Target, a DUF2087 domain-containing protein from Nocardioides: MTRHRDFKRLVRARMARTGEPYTVARAAIEQQAPPSGTPSPGSADQTAYDAARRDQLRLVGRLFTDGRLAQIPAKRKTRAAALLEVLSRFEPGRIYTEAQVNEILLSVHEDFAYLRRELVNYRYLERADGRYRVVEQVPTRAPIERQEIPDWEAFWLPAFLEGRAGAESVAGPLGGSAVR

Starting design, a 76-residue minibinder: HSARDFVREFGGELRSLYYDMERALDRGDYYALNRARDRLREFLYRNEDSPYYRDFMRELNKEDDEYEFLRRYFGQ

Here is the predicted structure of the unmutated complex.
Amino acid sequence: MTRHRDFKRLVRARMARTGEPYTVARAAIEQQAPPSGTPSPGSADQTAYDAARRDQLRLVGRLFTDGRLAQIPAKRKTRAAALLEVLSRFEPGRIYTEAQVNEILLSVHEDFAYLRRELVNYRYLERADGRYRVVEQVPTRAPIERQEIPDWEAFWLPAFLEGRAGAESVAGPLGGSAVR
Amino acid sequence: HSARDFVREFGGELRSLYYDMERALDRGDYYALNRARDRLREFLYRNEDSPYYRDFMRELNKEDDEYEFLRRYFGQ
């Protein structure tokens, strides 16, 4: 955070907007917790959201016909963008068998095993004890890795995971086998 | 056995890719890991005419993890 004058202004602006007490508003700003939901129109966050959405549509706009990929993209960023669209066919919080995962992916492309490996390696699906689920948190990305990831991930994936009543019923800590 | 024959025929390149993946994983470097996985996919595509290719791919497609699959042949 910058100069303490600027910090106090940020806290007070949040208080005026939310009605929160100073201590609560300060804690939220120190944690850098974003507001839930879609950003307000006209904000810097909305501008970044619109740009990321536009880039996603550009990357994948002609890749799918009737829900199928004609080709799995060779360029990693374009492929990651397609993987986000494929991930949307899964339900956060639901546990899948391998056969169920393969059935969903076969509806997308004949090389479903490659798509499954991509989803696991890009950390969109996780496998434990022969079962699969959508990851419970957005993957951490190193700066060089982010160059090959669409900006849309940062806006879409948190909302996708939060949409999401079922996620809590099957979810547990990441890094532990939460299901069962 | 025919998957093992593919490995025997192309072992140099497959071993090199295996070690690239191992180094990436040792560093937690997902960018390097996925580049090596792409090189593996390109290599396999270039060699799909091998008589052992189908059996190799059948075994690979049972796995979520190309590194663990290759470790069967090159690990230890």
């Amino acid at each position: 955070m910058t100069r303490h004058r600027d910090f106090k202004r940020l806290v007070r602006a949040r208080m005026a907007r939310t009605g929160e007490p100073y201590t609560v508003a300060r804690a939220a700003i120190e944690q850098q917790a974003p507001p839930s939901g879609t950003p307000s129109p006209g904000s810097a966050d909305q501008t970044a959201y619109d740009a990321a959405r536009r880039d996603q549509l550009r990357l994948v706009g002609r890749l799918f016909t009737d829900g199928r990929l004609a080709q799995i993209p060779a360029k990693r960023k374009t492929r990651a963008a397609a993987l986000l669209e494929v991930l949307s066919r899964f339900e956060p919080g639901r546990i899948y068998t391998e056969a169920q995962v393969n059935e969903i992916l076969l509806s997308v492309h004949e090389d479903f095993a490659y798509l499954r490996r991509e989803l696991v390696n890009y950390r969109y699906l996780e496998r434990a004890d022969g079962r699969y689920r959508v990851v419970e948190q957005v993957p951490t990305r190193a700066p060089i890795e982010r160059q090959e990831i669409p900006d849309w991930e940062a806006f879409w994936l948190p909302a996708f995971l939060e949409g999401r009543a079922g996620a809590e019923s099957v979810a547990g800590p990441l890094g532990g086998s939460a299901v069962r | 056995h025919s998957a093992r024959d593919f490995v025997r025929e192309f072992g140099g390149e497959l071993r090199s890719l295996y070690y690239d993946m191992e180094r990436a994983l040792d560093r937690g470097d997902y960018y390097a890991l996925n580049r090596a996985r792409d090189r593996l996919r390109e290599f396999l595509y270039r060699n799909e005419d091998s008589p052992y290719y189908r059996d190799f791919m059948r075994e690979l497609n049972k796995e979520d993890d190309e590194y663990e699959f290759l470790r069967r042949y090159f690990g230890q």

The site was largely helical and rich in arginine. Target Arg76, Arg79, Arg116, Arg117 and Arg127 lay alongside acidic Asp111 and Glu118, polar Asn121 and several tyrosines. The binder met this surface with helix 2 and with a stretch running from the end of helix 3 through a loop into helix 4.

All structures and outcomes here reflect computational prediction, not laboratory measurement. Each mutant was compared with the parent sequence, the best design up to that point, and its mutations were kept only where stated. All mutations were in the binder.

## Mutant 1: Asn34Ser

Asn34, in helix 2, rested against target Tyr122. Predicted binding under Asn34Ser was severely impaired. The serine hydrogen-bonded to target Arg76 instead, while binder Arg37 lost its salt bridge to target Glu118, a loss that may have outweighed the new hydrogen bonds.

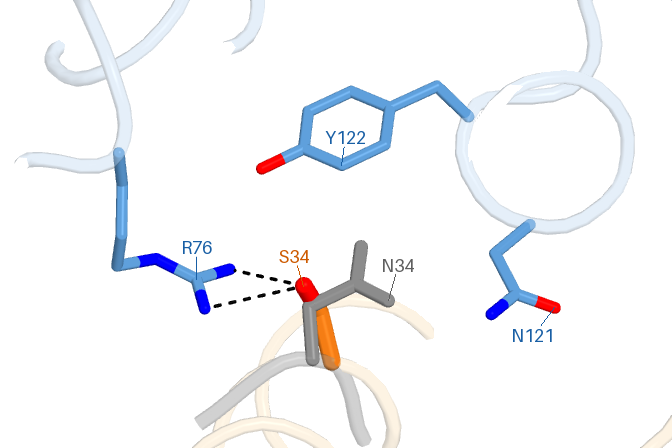
Asn34Ser, with the old side chain in gray, the new one in orange and target Arg76, Asn121 and Tyr122 in blue. Here and below, any dashes link polar atoms that lie close in one sampled model; only those that persist from model to model count as bonds in the text.

## Mutant 2: Arg37Asn

Arg37, also in helix 2, paired with target Glu118 and lay against Asn121, close to the like-charged Arg117. Under Arg37Asn, modelled binding was much worse. The binder adopted a different pose, with Asn37 against target Arg62, suggesting that the charge pair had helped to position it.

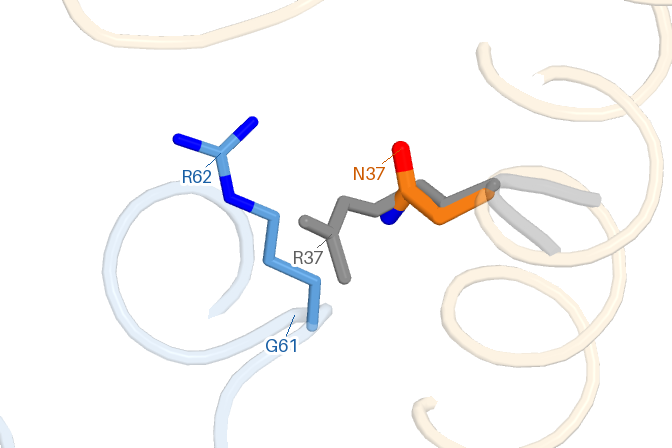
Arg37Asn with target Gly61 and Arg62, the parent binder superimposed on the mutant's pose.

## Mutant 3: Arg35Glu

Arg35 placed a positive charge from helix 2 near target Arg76. Arg35Glu pushed predicted binding upward and entered the parent sequence. The glutamate only grazed Arg76 in this model, so relief of repulsion was a likelier cause than a firm new contact.

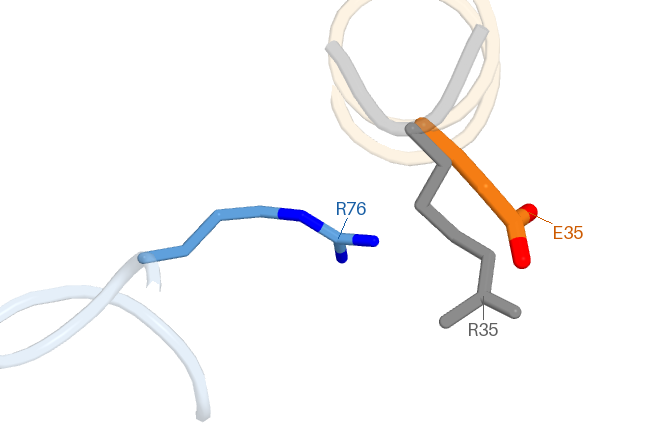
Arg35Glu beside target Arg76.

## Mutant 4: Asp65Ser

Asp65, in the loop before helix 4, had no consistent target contact. Introducing Asp65Ser was predicted to raise binding, and the mutation was kept. Ser65 merely brushed target Arg117. The contacts did not explain the gain, although serine may have suited the loop's shape better.

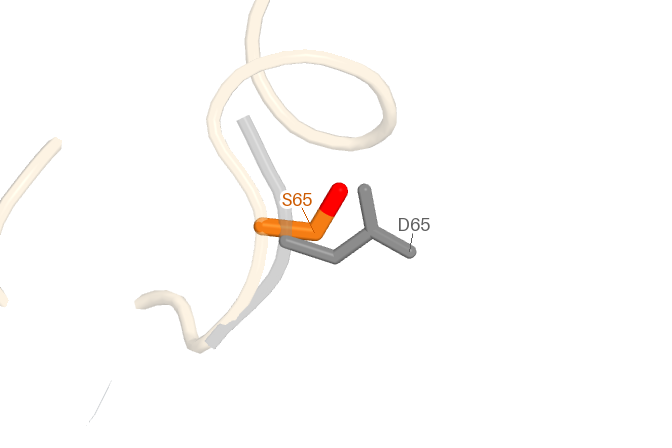
Asp65Ser, with no target residue near enough to show.

## Mutant 5: Arg37Ser

Arg37Ser put a small hydroxyl side chain in place of the partner of target Glu118. The prediction was sharply reduced binding. Ser37 made no lasting contact, the pose shifted, and binder Asp64 lost its salt bridge to target Arg116 and hydrogen bond to Tyr132. The disturbance apparently spread from helix 2 to the loop.

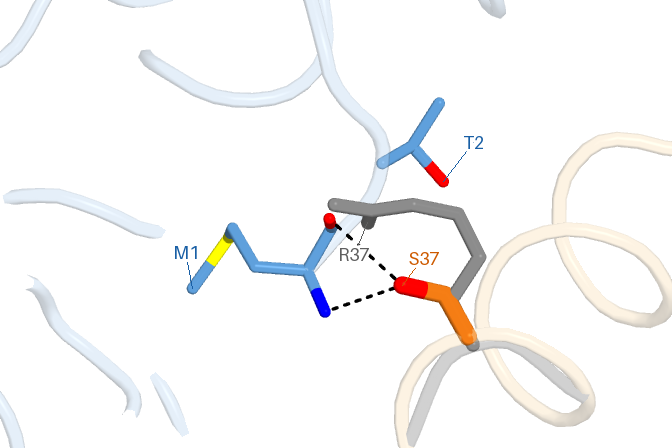
Arg37Ser with target Met1 and Thr2, the parent binder superimposed on the mutant's pose.

## Mutant 6: Arg37Lys

Arg37Lys exchanged the guanidinium group facing target Glu118 and Asn121 for an amine. Versus the parent sequence, it was expected to bind about equally well, and arginine stayed. Lysine maintained both the salt bridge and the packing, suggesting that a long, positive side chain was sufficient.

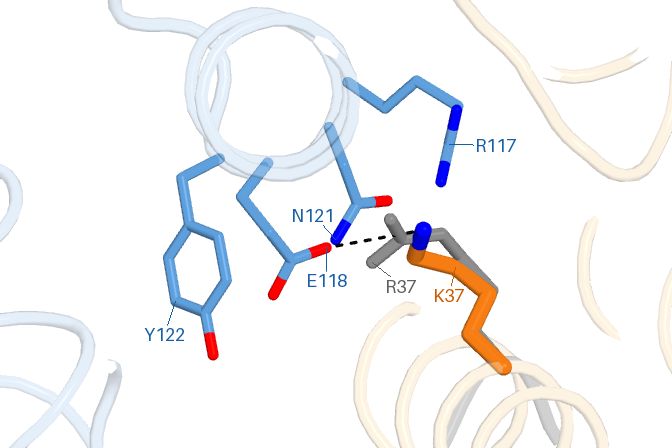
Arg37Lys among target Arg117, Glu118, Asn121 and Tyr122.

## Mutant 7: Tyr30Lys/Asn34Ser

In helix 2, Tyr30 leaned on target Arg123 and Asn34 on target Tyr122. Computed binding under Tyr30Lys/Asn34Ser was greatly impaired, and no reliable pose emerged. Lysine may have been repelled by Arg123, but its share was unclear because Asn34Ser alone had already been costly.

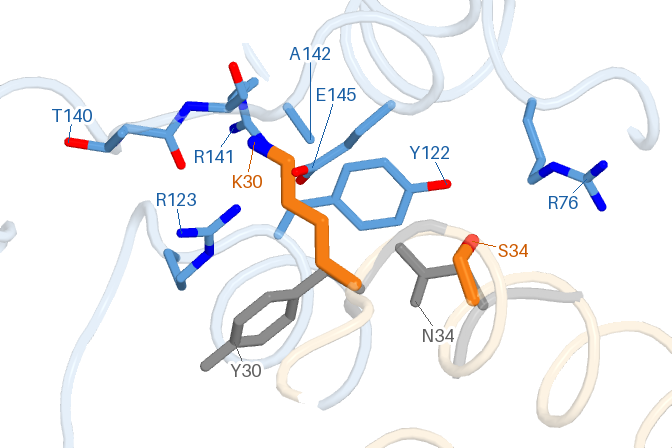
Tyr30Lys/Asn34Ser overlaid on the parent's pose, with target Arg76, Tyr122, Arg123 and Glu145 among the residues shown.

## Mutant 8: Leu33Gln

Leu33, in helix 2, made only glancing contact with target Asn121. Under Leu33Gln, predicted binding was far worse, and the binder could not be placed with confidence. So light a contact hardly explained this; the nonpolar leucine may have supported the binder's own fold.

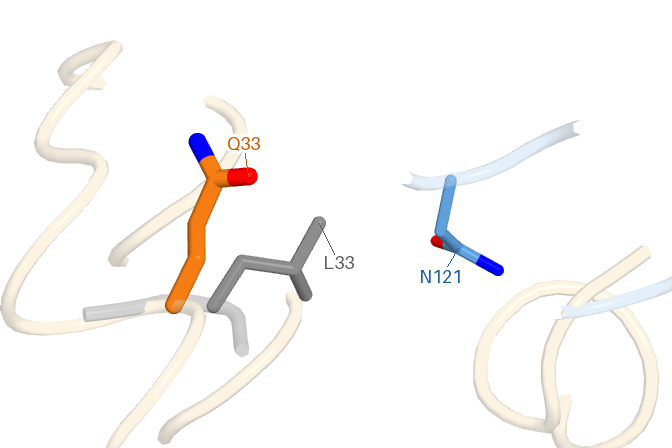
Leu33Gln overlaid on the parent's pose, near target Asn121.

## Mutant 9: Glu42Arg/Glu63Lys

Glu42, in helix 2, had no regular target partner, while loop residue Glu63 made a backbone hydrogen bond to target Arg116. Glu42Arg/Glu63Lys moved modelled binding upward, and both mutations were carried forward. Arg42 also lacked a partner, Lys63 kept the backbone bond, and binder Asn34 moved its packing from target Tyr122 to Arg76. Altered charge balance may have helped, but neither mutation could be credited alone.

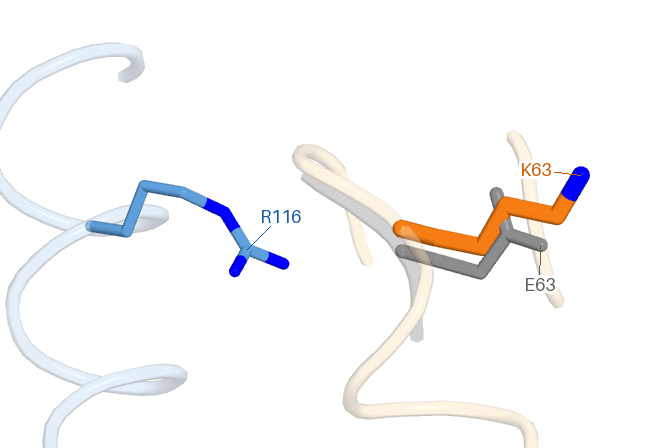
The Glu63Lys mutation beside target Arg116.

## Mutant 10: Glu35Met/Leu60Phe

By now Glu35 formed a salt bridge with target Arg76, and Leu60, in helix 3, sat against target Arg117. Introducing Glu35Met/Leu60Phe was predicted to lower binding greatly. Met35 scarcely reached Arg76, whereas Phe60 still lay against Arg117. The lost charge pair was a plausible cause, though the ring's bulk could also have contributed.

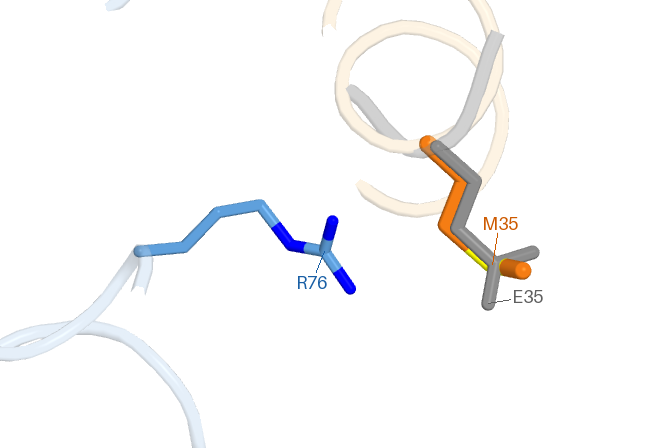
The Glu35Met mutation beside target Arg76.

## Mutant 11: Lys63Arg

Lys63 held target Arg116 through a backbone hydrogen bond. The prediction for Lys63Arg was essentially no change in binding, and lysine stayed. Arginine made the same bond, as might be expected of a main-chain contact.

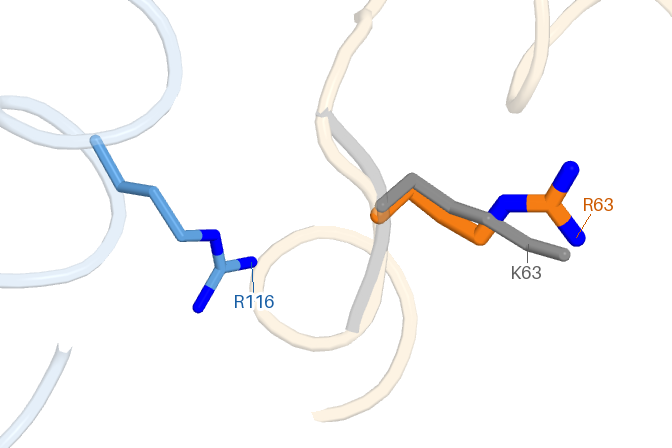
Lys63Arg next to target Arg116.

## Mutant 12: Arg37Asn

Arg37Asn recurred in the updated parent sequence, where Arg37 still paired with target Glu118. Against that parent, it was computed to bind far worse. Asn37 lost the salt bridge and only skimmed target Asn121, to which binder Asn34 no longer hydrogen-bonded. Asparagine probably lacked both the charge and the reach needed.

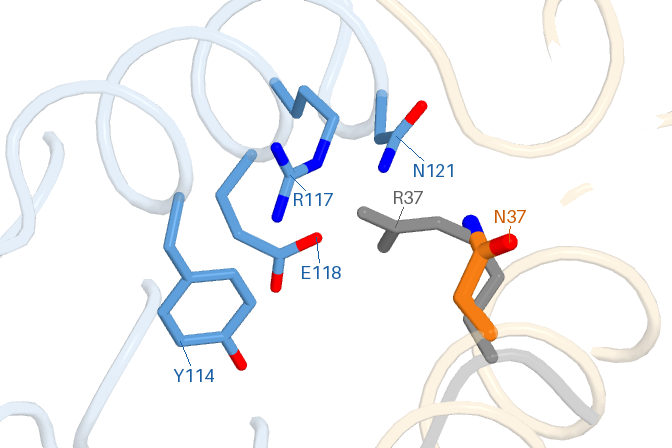
Arg37Asn among target Tyr114, Arg117, Glu118 and Asn121.

## Mutant 13: Arg37Gln

Arg37Gln placed a longer neutral amide where arginine met target Glu118 and Asn121. Predicted binding was heavily impaired. Gln37 lay against Asn121 and hydrogen-bonded to it, but could not replace the salt bridge. Together with the lysine result, this pointed to positive charge as the main requirement.

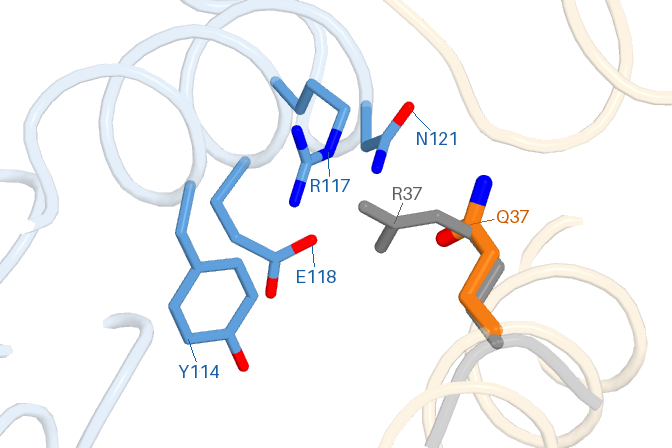
Arg37Gln among target Tyr114, Arg117, Glu118 and Asn121.

## Mutant 14: Asp38Leu

Asp38, in helix 2, formed salt bridges with target Arg76 and Arg79. Under Asp38Leu, expected binding was much worse, with no dependable pose. A nonpolar side chain presumably left these arginines poorly compensated.

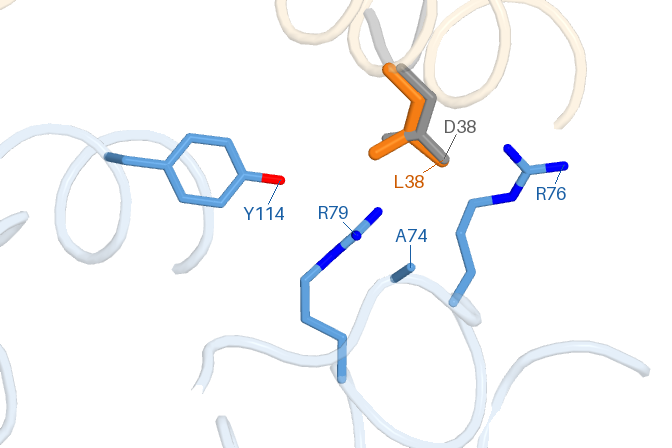
Asp38Leu overlaid on the parent's pose, with target Ala74, Arg76, Arg79 and Tyr114.

## Mutant 15: Lys63Tyr/Arg71Trp

Lys63 had its backbone bond to target Arg116, while Arg71, in helix 4, made no persistent contact. Lys63Tyr/Arg71Trp moved predicted binding in neither direction appreciably and was not kept. Tyr63 preserved the bond and Trp71 found no partner, so neither side chain seemed important to the interface.

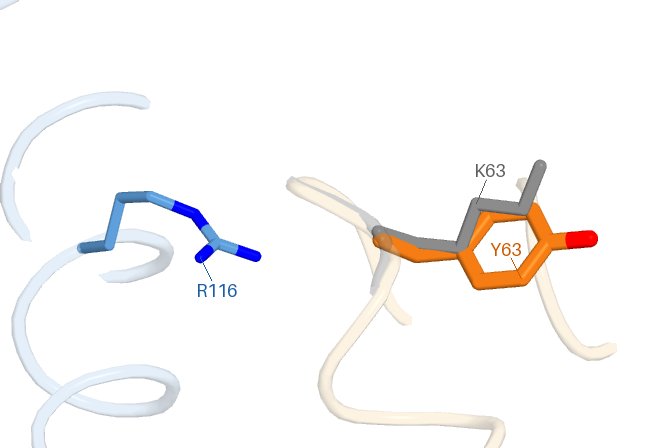
The Lys63Tyr mutation beside target Arg116.

## Mutant 16: Leu33Lys

Leu33 lay at the fringe of the interface, just reaching target Asn121. Introducing Leu33Lys was predicted to lower binding steeply, and the pose became uncertain. As with glutamine, a polar group may have disrupted packing within the binder.

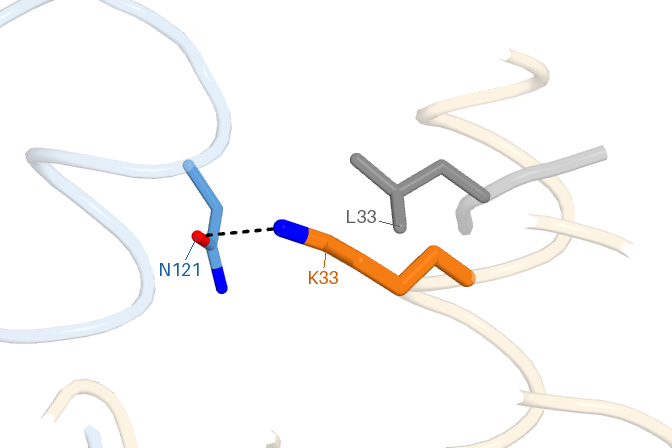
Leu33Lys near target Asn121.

## Mutant 17: Lys62Ser

Lys62, at the end of helix 3, lightly contacted target Glu98 and Arg116. The prediction for Lys62Ser was markedly reduced binding. Serine kept those faint contacts, but binder Asp64 lost its salt bridge to target Arg116, its packing against Val120 and its hydrogen bond to Tyr132. Lysine may therefore have helped to position the adjoining loop.

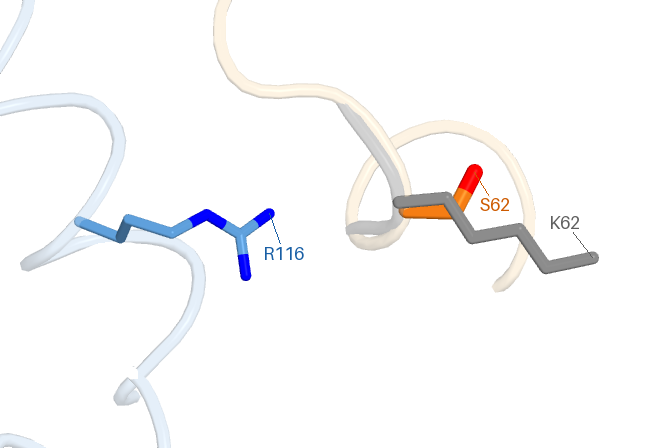
Lys62Ser near target Arg116.

## Resulting design and site preferences

The best design was mutant 9, which carried Arg35Glu/Glu42Arg/Glu63Lys/Asp65Ser and was predicted to bind far better than the starting design.

Its sequence: HSARDFVREFGGELRSLYYDMERALDRGDYYALNEARDRLRRFLYRNEDSPYYRDFMRELNKKDSEYEFLRRYFGQ

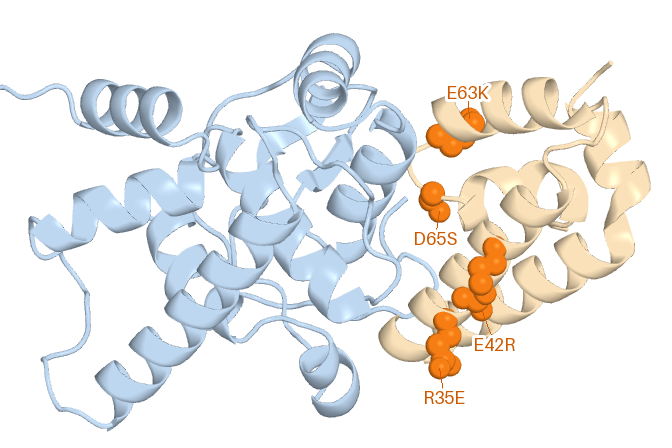
The final complex, with the target in pale blue, the binder in pale orange and the side chains of Arg35Glu/Glu42Arg/Glu63Lys/Asp65Ser as orange spheres.

The predictions favored a helix 2 that matched the target's local charges: acidic residues at binder positions 35 and 38 facing target Arg76 and Arg79, and arginine or lysine at 37 facing target Glu118. They also preferred leucine at 33 and asparagine at 34 to the alternatives tried. Binder Tyr30 and Tyr31 supplied packing, and binder Arg41 paired with target Asp111, although none of these was varied alone.

In the second contact region, the favored models kept binder Asp64 engaged with target Arg116, Arg127 and Tyr132, and binder Leu60, Asn61 and Glu66 around target Arg117. Lysine at binder position 62 and serine at 65 were preferred, perhaps for loop geometry, while 63 accepted lysine, arginine or tyrosine.

The predictions argued against a positive charge at binder position 35, neutral residues at 37, a nonpolar residue at 38, polar residues at 33 and serine at 34 or 62. Slight contact with the target did not mean that a position was free to change.